Substitutions in a minibinder against a fibronectin type-III domain-containing protein

Our target is a fibronectin type-III domain-containing protein from Euteleosteomorpha.

Target sequence: IGPGLTNITISIECLILHSTAVPTAPPQSVTIQSSTATQLDVTWSPPPLDSQNGDIQGYKIYFWEFQLQNETERLRTMFLPELGVKIKNLTGYTTYMISVAAFNAAGDGPRSPPTRGRTQQAGKGHA

Starting binder sequence: GIDFSGWSRAKLRKAKRKYQKRFKAVKKKMKKKEKKGKKASAKDMAEFMYLNDALDDIIMLLMQ

Here is the predicted structure of the unmutated complex.
């Protein structure tokens, strides 16, 4: 038994044991608060424990403008312990769709159903 | 605004494309002013809000 062959075999087995399955359910209770004309505050809960299939490492937050969907999807990645994000630099009076997925070492789970949120109207100015 | 609820799906898709084109144009105009530190005109803001609401209605009907 050469040390090199044994080490390679052990490394492969460790990798296999760590990469079992992606999460099988999405984050829960995705909530959007319309805080300003340029910001939405998003919060969520982790997927059910029995669907995580390993330690959750973080979340991917997909968001897009409802009216222009295919052209505007953007992504924010948050890591534990974060269960929320402030999405900034948004257009005012605009409907955004938001979907969240959890990921573990094996990869990304399913996205939550899209949730609607609309940024506030920008102020009328300083008249 | 326009009530789209009686429109055929073909008319709704055509209106969606037309309104999306206008919506992109006004957004580009407003964004250009923003980069110069200026506020959008009242006319452009009203056009933006009208198109936003119209497209919301059209898309929701198409999803039925």
């Amino acid at each position: 038994i050469g040390p090199g062959l044994t080490n390679i075999t052990i490394s492969i087995e460790c990798l296999i044991l760590h990469s079992t399955a992606v999460p099988t359910a999405p984050p829960q209770s995705v909530t959007i608060q319309s805080s300003t004309a340029t910001q939405l505050d998003v919060t969520w809960s982790p997927p059910p424990l029995d669907s995580q299939n390993g330690d959750i490492q973080g979340y991917k937050i997909y968001f897009w403008e409802f009216q222009l969907q295919n052209e505007t999807e953007r992504l924010r990645t948050m890591f534990l312990p974060e269960l929320g994000v402030k999405i900034k630099n948004l257009t005012g009076y605009t409907t955004y769709m938001i979907s969240v997925a959890a990921f573990n070492a094996a990869g990304d789970g399913p996205r939550s159903p899209p949730t609607r949120g609309r940024t506030q109207q920008a102020g009328k100015g300083h008249a | 605004g326009i009530d789209f609820s009686g429109w055929s799906r073909a008319k709704l898709r055509k209106a969606k494309r037309k309104y999306q084109k206008r919506f992109k144009a006004v957004k580009k105009k407003m964004k250009k002013k923003e980069k110069k530190g200026k506020k959008a005109s009242a006319k452009d803001m009203a056009e933006f809000m009208y198109l936003n609401d119209a497209l919301d209605d059209i898309i929701m009907l198409l999803m039925q």

Every structure and binding outcome here is predicted by computer rather than measured.

We begin with Lys24Thr + Lys39Asp + Asn52Gln + Asp53Phe. In the binder's first helix, Lys24 touches target Leu68 and forms a salt bridge with Glu71, while its loop residue Lys39 grazes the target's tail. In the second helix, Asn52 hydrogen-bonds to target Gln67 and Tyr93, and Asp53 to Tyr93. The step is predicted to be strongly deleterious. No reliable binding arrangement emerges, perhaps because several polar contacts are disturbed together, and the starting design remains our parent.

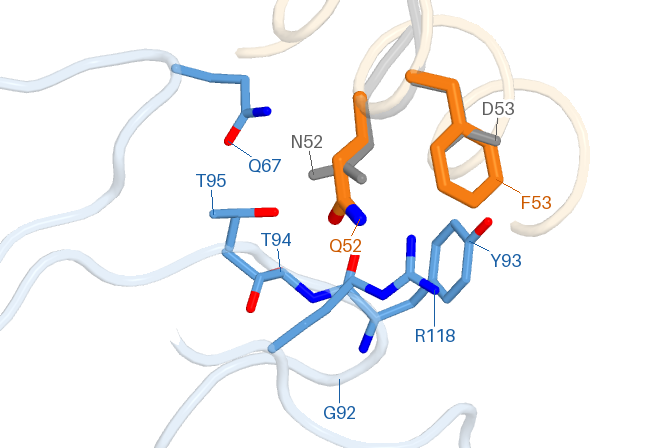
Asn52Gln + Asp53Phe near target Gln67 and Tyr93, with old side chains gray, new ones orange and target residues blue. The close-ups each come from a single predicted structure, whose polar contacts are dashed; a bond that most other predictions lack is treated as absent in the text.

Next comes Lys27Tyr + Leu55Val. Lys27, in the first helix, pairs with target Glu65, and Leu55, in the second, rests against target Gln67. This pair is predicted to be deleterious. The binder's placement becomes uncertain, and either the lost charge or the shorter hydrophobic side chain could be responsible.

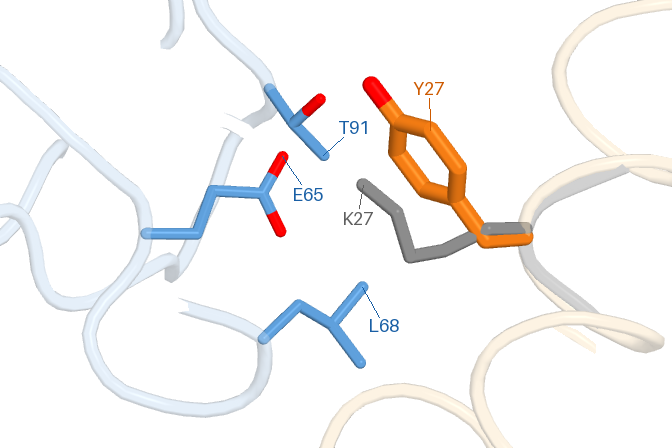
Lys27Tyr, overlaid on the parent, near target Glu65, Leu68 and Thr91.

Step three, Asn52Ala + Asp56Arg, stays on the second helix. Asn52 bonds to target Gln67 and Tyr93, while Asp56 touches target Phe66 and forms a salt bridge with Arg116. The predicted effect is deleterious. New contacts cannot be assigned, but an arginine facing the target's arginine would plausibly be repelled.

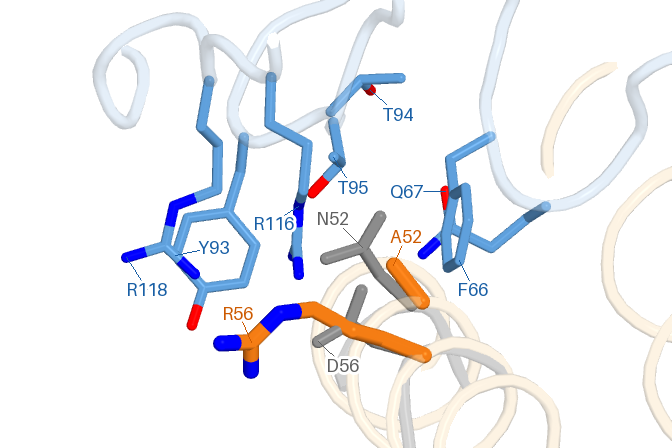
Asn52Ala + Asp56Arg, overlaid on the parent, near target Gln67, Tyr93 and Arg116.

Now consider Lys39Gln + Asp53Phe. The loop lysine brushes target Lys124 through His126, and the aspartate hydrogen-bonds to target Tyr93. The combination is predicted to be deleterious, with no dependable complex. Phenylalanine cannot preserve that hydrogen bond, although neither step containing it tests it alone.

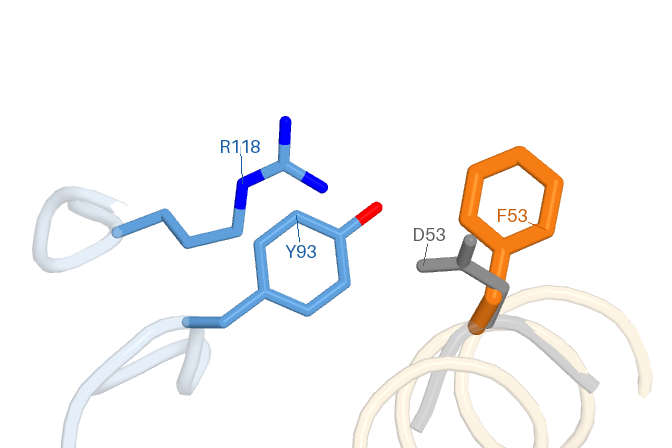
Asp53Phe, overlaid on the parent, beside target Tyr93 and Arg118.

Step five is Phe23Gln + Met49Ser + Asn52Gly + Asp56Gln. From the first helix, Phe23 lies against target Gln67 and Leu68. From the second, Met49 and Asn52 meet target Tyr93, and Asp56 pairs with target Arg116. Together they are predicted to be deleterious. The binder finds no clear position, possibly because it loses hydrophobic surface and a salt bridge, while glycine loosens the helix.

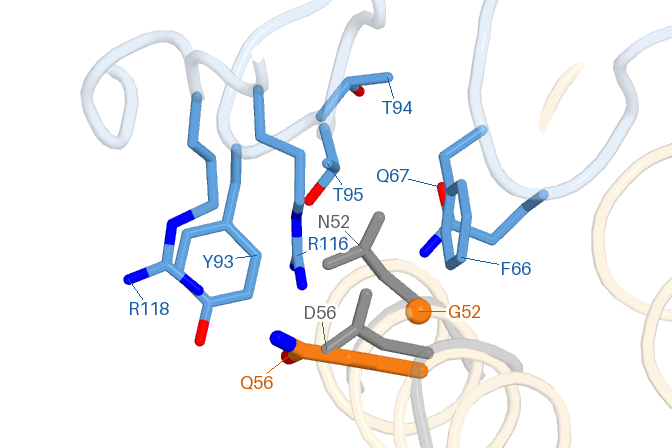
Asn52Gly + Asp56Gln, overlaid on the parent, near target Gln67, Tyr93 and Arg116.

With Phe23Tyr + Phe48Asn, we change a ring on each helix, the first touching target Gln67 and Leu68, the second target Tyr93. This is predicted to be beneficial, and it becomes the parent. Tyr23 keeps the old packing and adds a hydrogen bond to target Glu65, while Asn48 bonds to the backbone of target Gly92. Binder Lys27 trades its salt bridge for a bond to target Thr94, and binder Asn52 and Asp56 gain bonds to target Thr95. The richer polar network probably helps, but we cannot credit either substitution alone.

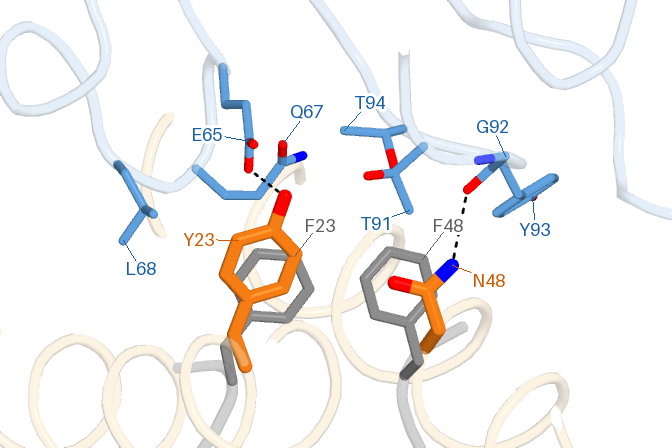
Phe23Tyr + Phe48Asn among target Glu65, Leu68, Gly92 and Tyr93.

On this parent comes Lys27Ala + Asp56Leu. Lys27 contacts target Thr91 and Thr94, and Asp56 engages target Phe66, Gln67, Thr95 and Arg116. The prediction is strongly deleterious, and the interface is unresolved. A likely reason is that neither new side chain can form hydrogen bonds or salt bridges.

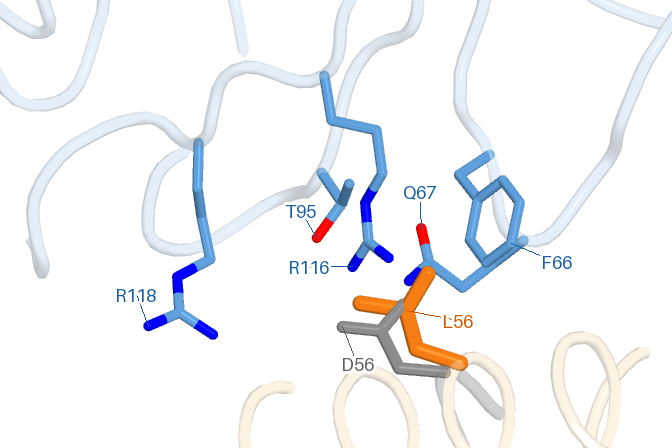
Asp56Leu, overlaid on the parent, near target Phe66, Thr95 and Arg116.

Step eight is Lys16Glu + Met60Ile. Lys16, on the first helix, only skims target Gln69, and Met60, on the second, leans on target Phe66. These substitutions are predicted to be deleterious. No trustworthy placement results, and such modest original contacts do little to explain why.

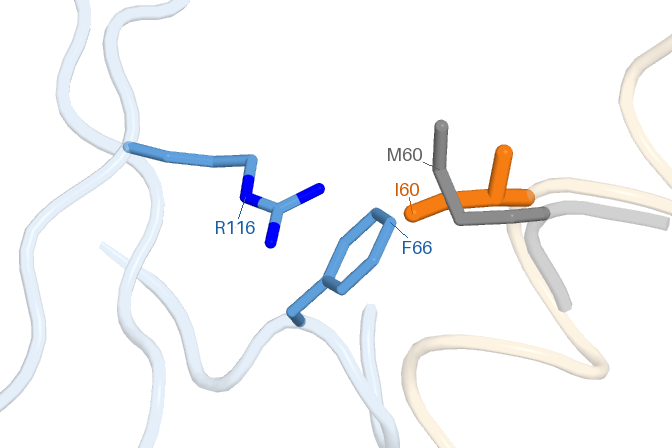
Met60Ile beside target Phe66 and Arg116.

Then we have Lys24Ile + Asp56Glu. Lys24 meets target Leu68 and Glu71, while Asp56 touches target Phe66, bonds to Gln67 and Thr95, and pairs with Arg116. The step is predicted to be beneficial, so both substitutions carry forward. Ile24 retains only target Leu68, and Glu56 keeps target Phe66 and Arg116 but drops the hydrogen bonds. Binder Asn52 loses a bond to target Tyr93 and gains one to Thr95, and binder Met63 leaves target Phe66. Isoleucine may suit its leucine neighbor, but the contacts do not clearly explain the gain.

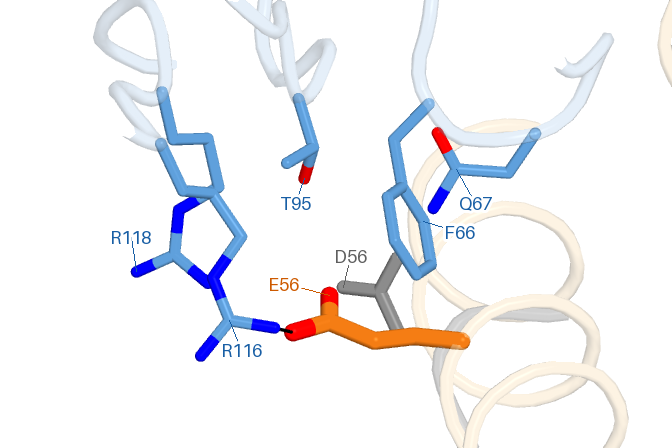
Asp56Glu near target Phe66, Gln67, Thr95 and Arg116.

Step ten combines Arg22Lys + Lys39Arg + Asn52Ser + Leu55Ile. Neither Arg22, in the first helix, nor Lys39 has a lasting target contact. Asn52 engages target Gln67, Tyr93 and Thr95, and Leu55 touches Gln67. This set is predicted to be strongly beneficial and becomes the parent.

Arg39 now lies along target Gln121 and Gly123, bonding to the latter's backbone. Ser52 and Ile55 sit against target Gln67, and Lys22 stays uninvolved. Binder Glu34 gains a bond to the backbone of target Gly92, and binder Met45 takes over from Met49 on target Tyr93. Arginine's reach may secure the target's tail while the smaller serine lets the helices settle, though the contributions cannot be separated.

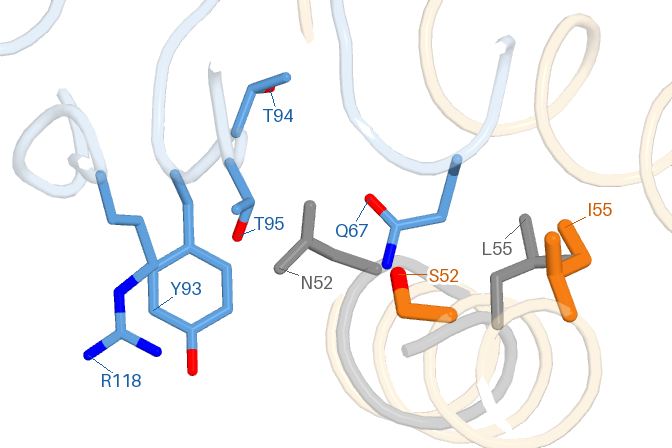
Asn52Ser + Leu55Ile near target Gln67, Tyr93 and Thr95.

Gln20Phe + Glu34Asp alters the first helix. Gln20 bonds to the backbone of target Gln67 and touches Leu68, while Glu34 bonds to that of target Gly92 and touches Ala122. The predicted result is strongly deleterious, without a settled complex. Both bonds may be lost, since phenylalanine lacks a polar group and aspartate has less reach.

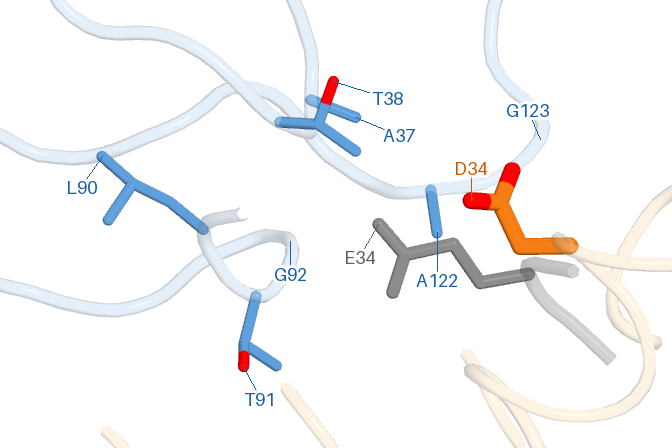
Glu34Asp near target Gly92 and Ala122.

Step twelve is Arg39Lys + Met45Glu. Arg39 holds target Gln121 and Gly123, and Met45, on the second helix, covers target Tyr93 and Gln121. The pair is predicted to be strongly deleterious. Lys39 makes no persistent contact, Glu45 merely grazes target Gln121, and binder Glu34 loses its hydrogen bond, although binder Met49 returns to target Tyr93. Positive charge alone seems insufficient to hold the tail, and glutamate probably makes a poor partner for the ring.

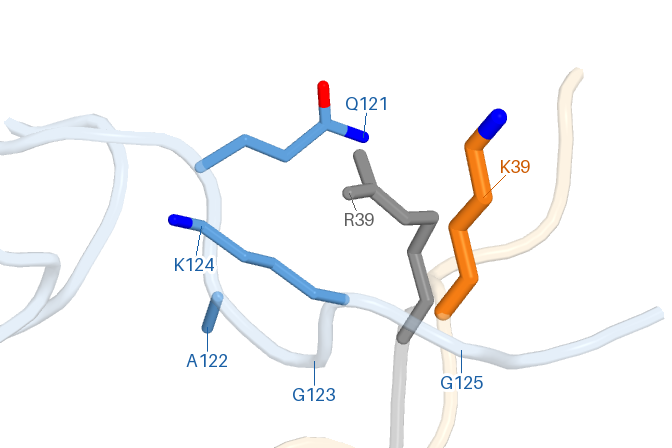
Arg39Lys beside target Gln121 through Gly125.

Next, Tyr23Leu + Glu34Lys replaces the ring resting on target Gln67 and Leu68 and the acid bonded to target Gly92. A strongly deleterious effect is predicted, with no credible docking. Leucine offers less flat surface, and lysine cannot accept a hydrogen bond as glutamate does, so either could matter.

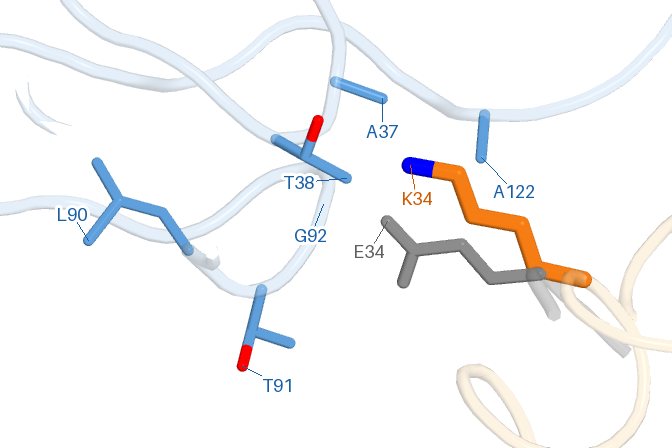
Glu34Lys, overlaid on the parent, near target Gly92 and Ala122.

Step fourteen is Lys16Leu + Arg39Tyr + Met45Leu + Glu56Pro. In the parent, these residues engage target Gln69, Gly123, Tyr93 and Arg116, respectively. The set is predicted to be strongly deleterious, leaving the contacts undefined. Proline is a natural suspect, since it removes a salt bridge and tends to break helices, but it is not tested alone.

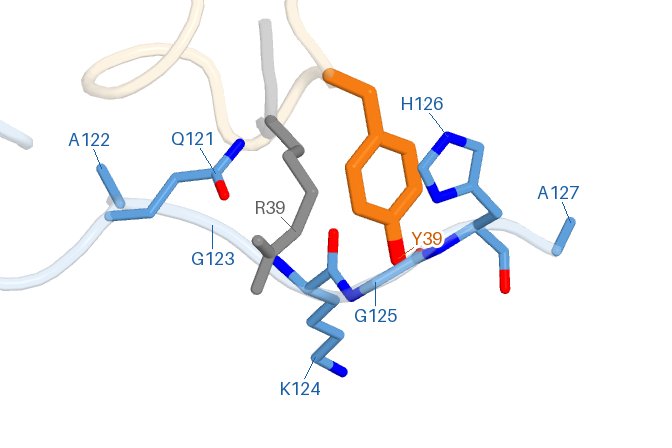
Arg39Tyr, overlaid on the parent, beside target Gln121 through Ala127.

Now take Ile24Leu + Arg39Ser + Asn48Phe + Ile55Leu. The isoleucines touch target Leu68 and Gln67, Arg39 holds the tail, and Asn48 by now only brushes target Tyr93. This is predicted to be strongly deleterious. Both leucines keep their partners and Phe48 settles on target Tyr93, but Ser39 releases the tail. Binder Lys27 also abandons its bonds to target Gly92, Tyr93 and Thr94 and returns to Glu65. Added packing apparently cannot make up for those losses.

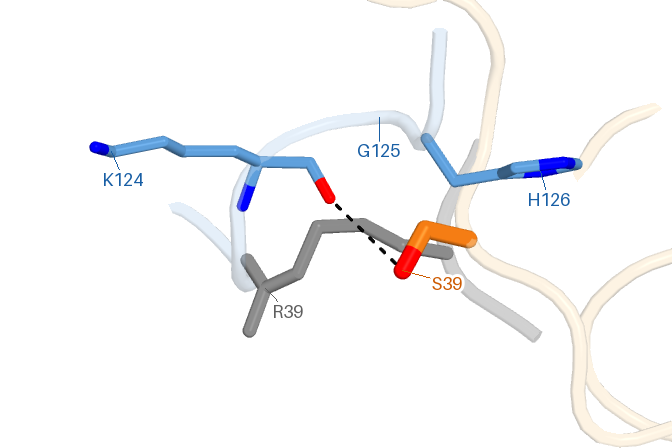
Arg39Ser near target Lys124, Gly125 and His126, with the parent overlaid on the variant.

In Arg39Gln + Ile55Lys, the arginine being replaced bonds to target Gly123, and the isoleucine lies against target Gln67. The change is predicted to be strongly deleterious. We get no reliable geometry, but glutamine may fall short of the tail, and lysine may put a charge where hydrophobic packing fits better.

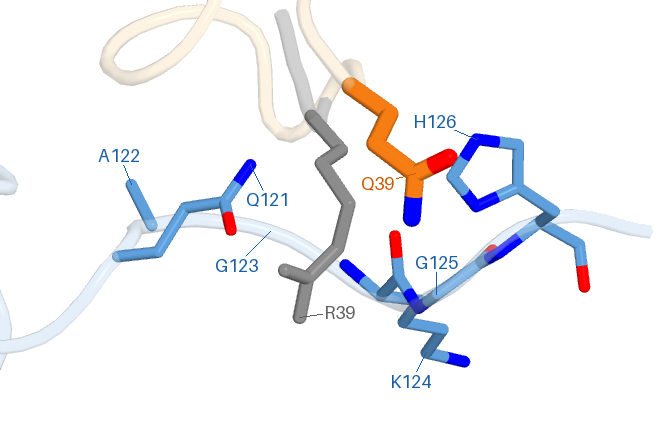
Arg39Gln, overlaid on the parent, beside target Gln121 through His126.

Step seventeen, Met45Gln + Asn48Tyr, concerns target Tyr93, which Met45 lies against and Asn48 scarcely reaches. Its predicted effect is strongly deleterious. Gln45 only skims target Gln121 and Ala122, while Tyr48 touches target Thr91 and bonds to Thr94. Binder Lys27 again swaps its hydrogen bonds for target Glu65. That pairing also accompanies phenylalanine at binder position 48, suggesting that a ring there crowds the lysine out.

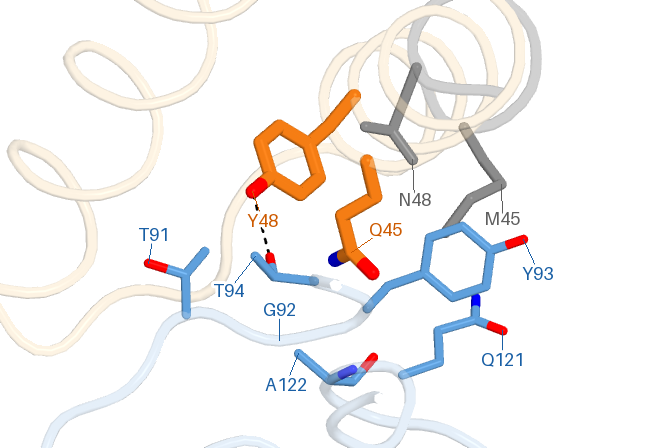
Met45Gln + Asn48Tyr near target Thr91, Tyr93, Thr94 and Gln121.

Lys16Leu + Gln20Phe + Lys27Val + Glu34Val runs along the first helix. The original side chains hydrogen-bond to target Gln69, Gln67 and the stretch from Gly92 to Thr94. The step is predicted to be strongly deleterious. No convincing complex forms, plausibly because hydrophobic replacements cannot supply those bonds.

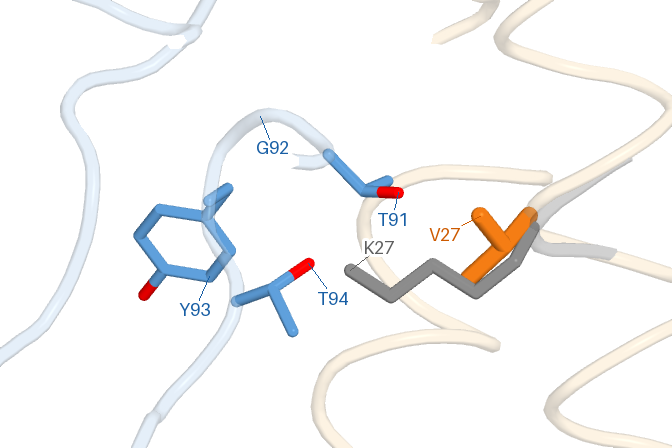
Lys27Val, overlaid on the parent, beside target Thr91 through Thr94.

Step nineteen is Glu34Arg + Arg39Thr, replacing residues bonded to the target backbone at Gly92 and Gly123. It is predicted to be strongly deleterious, and the binder's position is indeterminate. Reversing one charge and shortening the other side chain probably undermines this end of the interface.

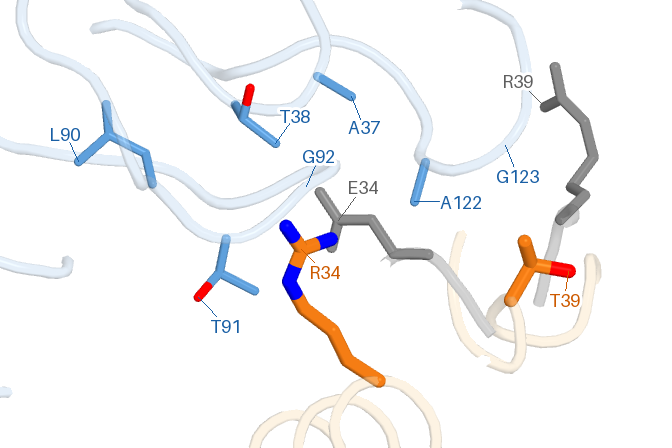
Glu34Arg + Arg39Thr, overlaid on the parent, near target Gly92, Ala122 and Gly123.

The best design overall is therefore the parent from step ten, carrying Arg22Lys + Phe23Tyr + Lys24Ile + Lys39Arg + Phe48Asn + Asn52Ser + Leu55Ile + Asp56Glu. Relative to the start, these are together predicted to be strongly beneficial, and the interface is modelled with confidence.

Final binder sequence: GIDFSGWSRAKLRKAKRKYQKKYIAVKKKMKKKEKKGKRASAKDMAENMYLSDAIEDIIMLLMQ

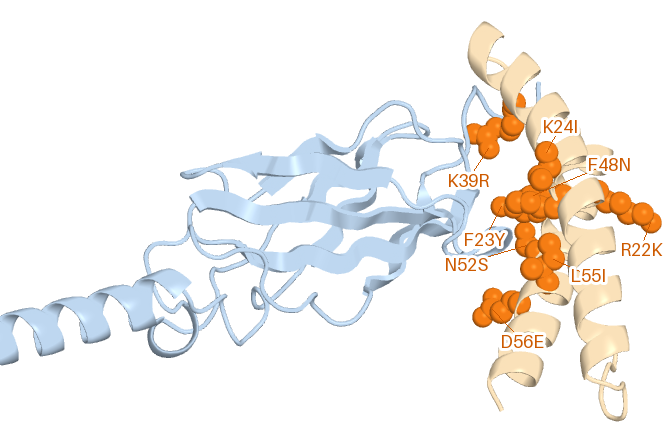
The whole final complex, with the target pale blue, the binder pale orange and side chains that differ from the start as orange spheres.

So what does this target want? Around target Phe66, Gln67 and Leu68, the predictions favor an aromatic residue at binder position 23, aliphatic side chains at 24, 55 and 59, and a small serine at 52. An acid at binder position 56 complements target Arg116, and binder Met45 supplies a flexible hydrophobic partner for target Tyr93. They also favor long polar side chains for hydrogen bonding: binder Lys16 to target Gln69, Gln20 to the Gln67 backbone, Lys27 to Gly92 through Thr94, Glu34 to the Gly92 backbone, and Arg39 to the Gly123 backbone.

Because substitutions always come in groups, the warnings about single binder positions are inferences. The predictions disfavor replacing Arg39, shortening or reversing the acid at 34, removing the charge at 27 or 56, making 45 polar, and placing aromatic rings at 20, 48 or 53.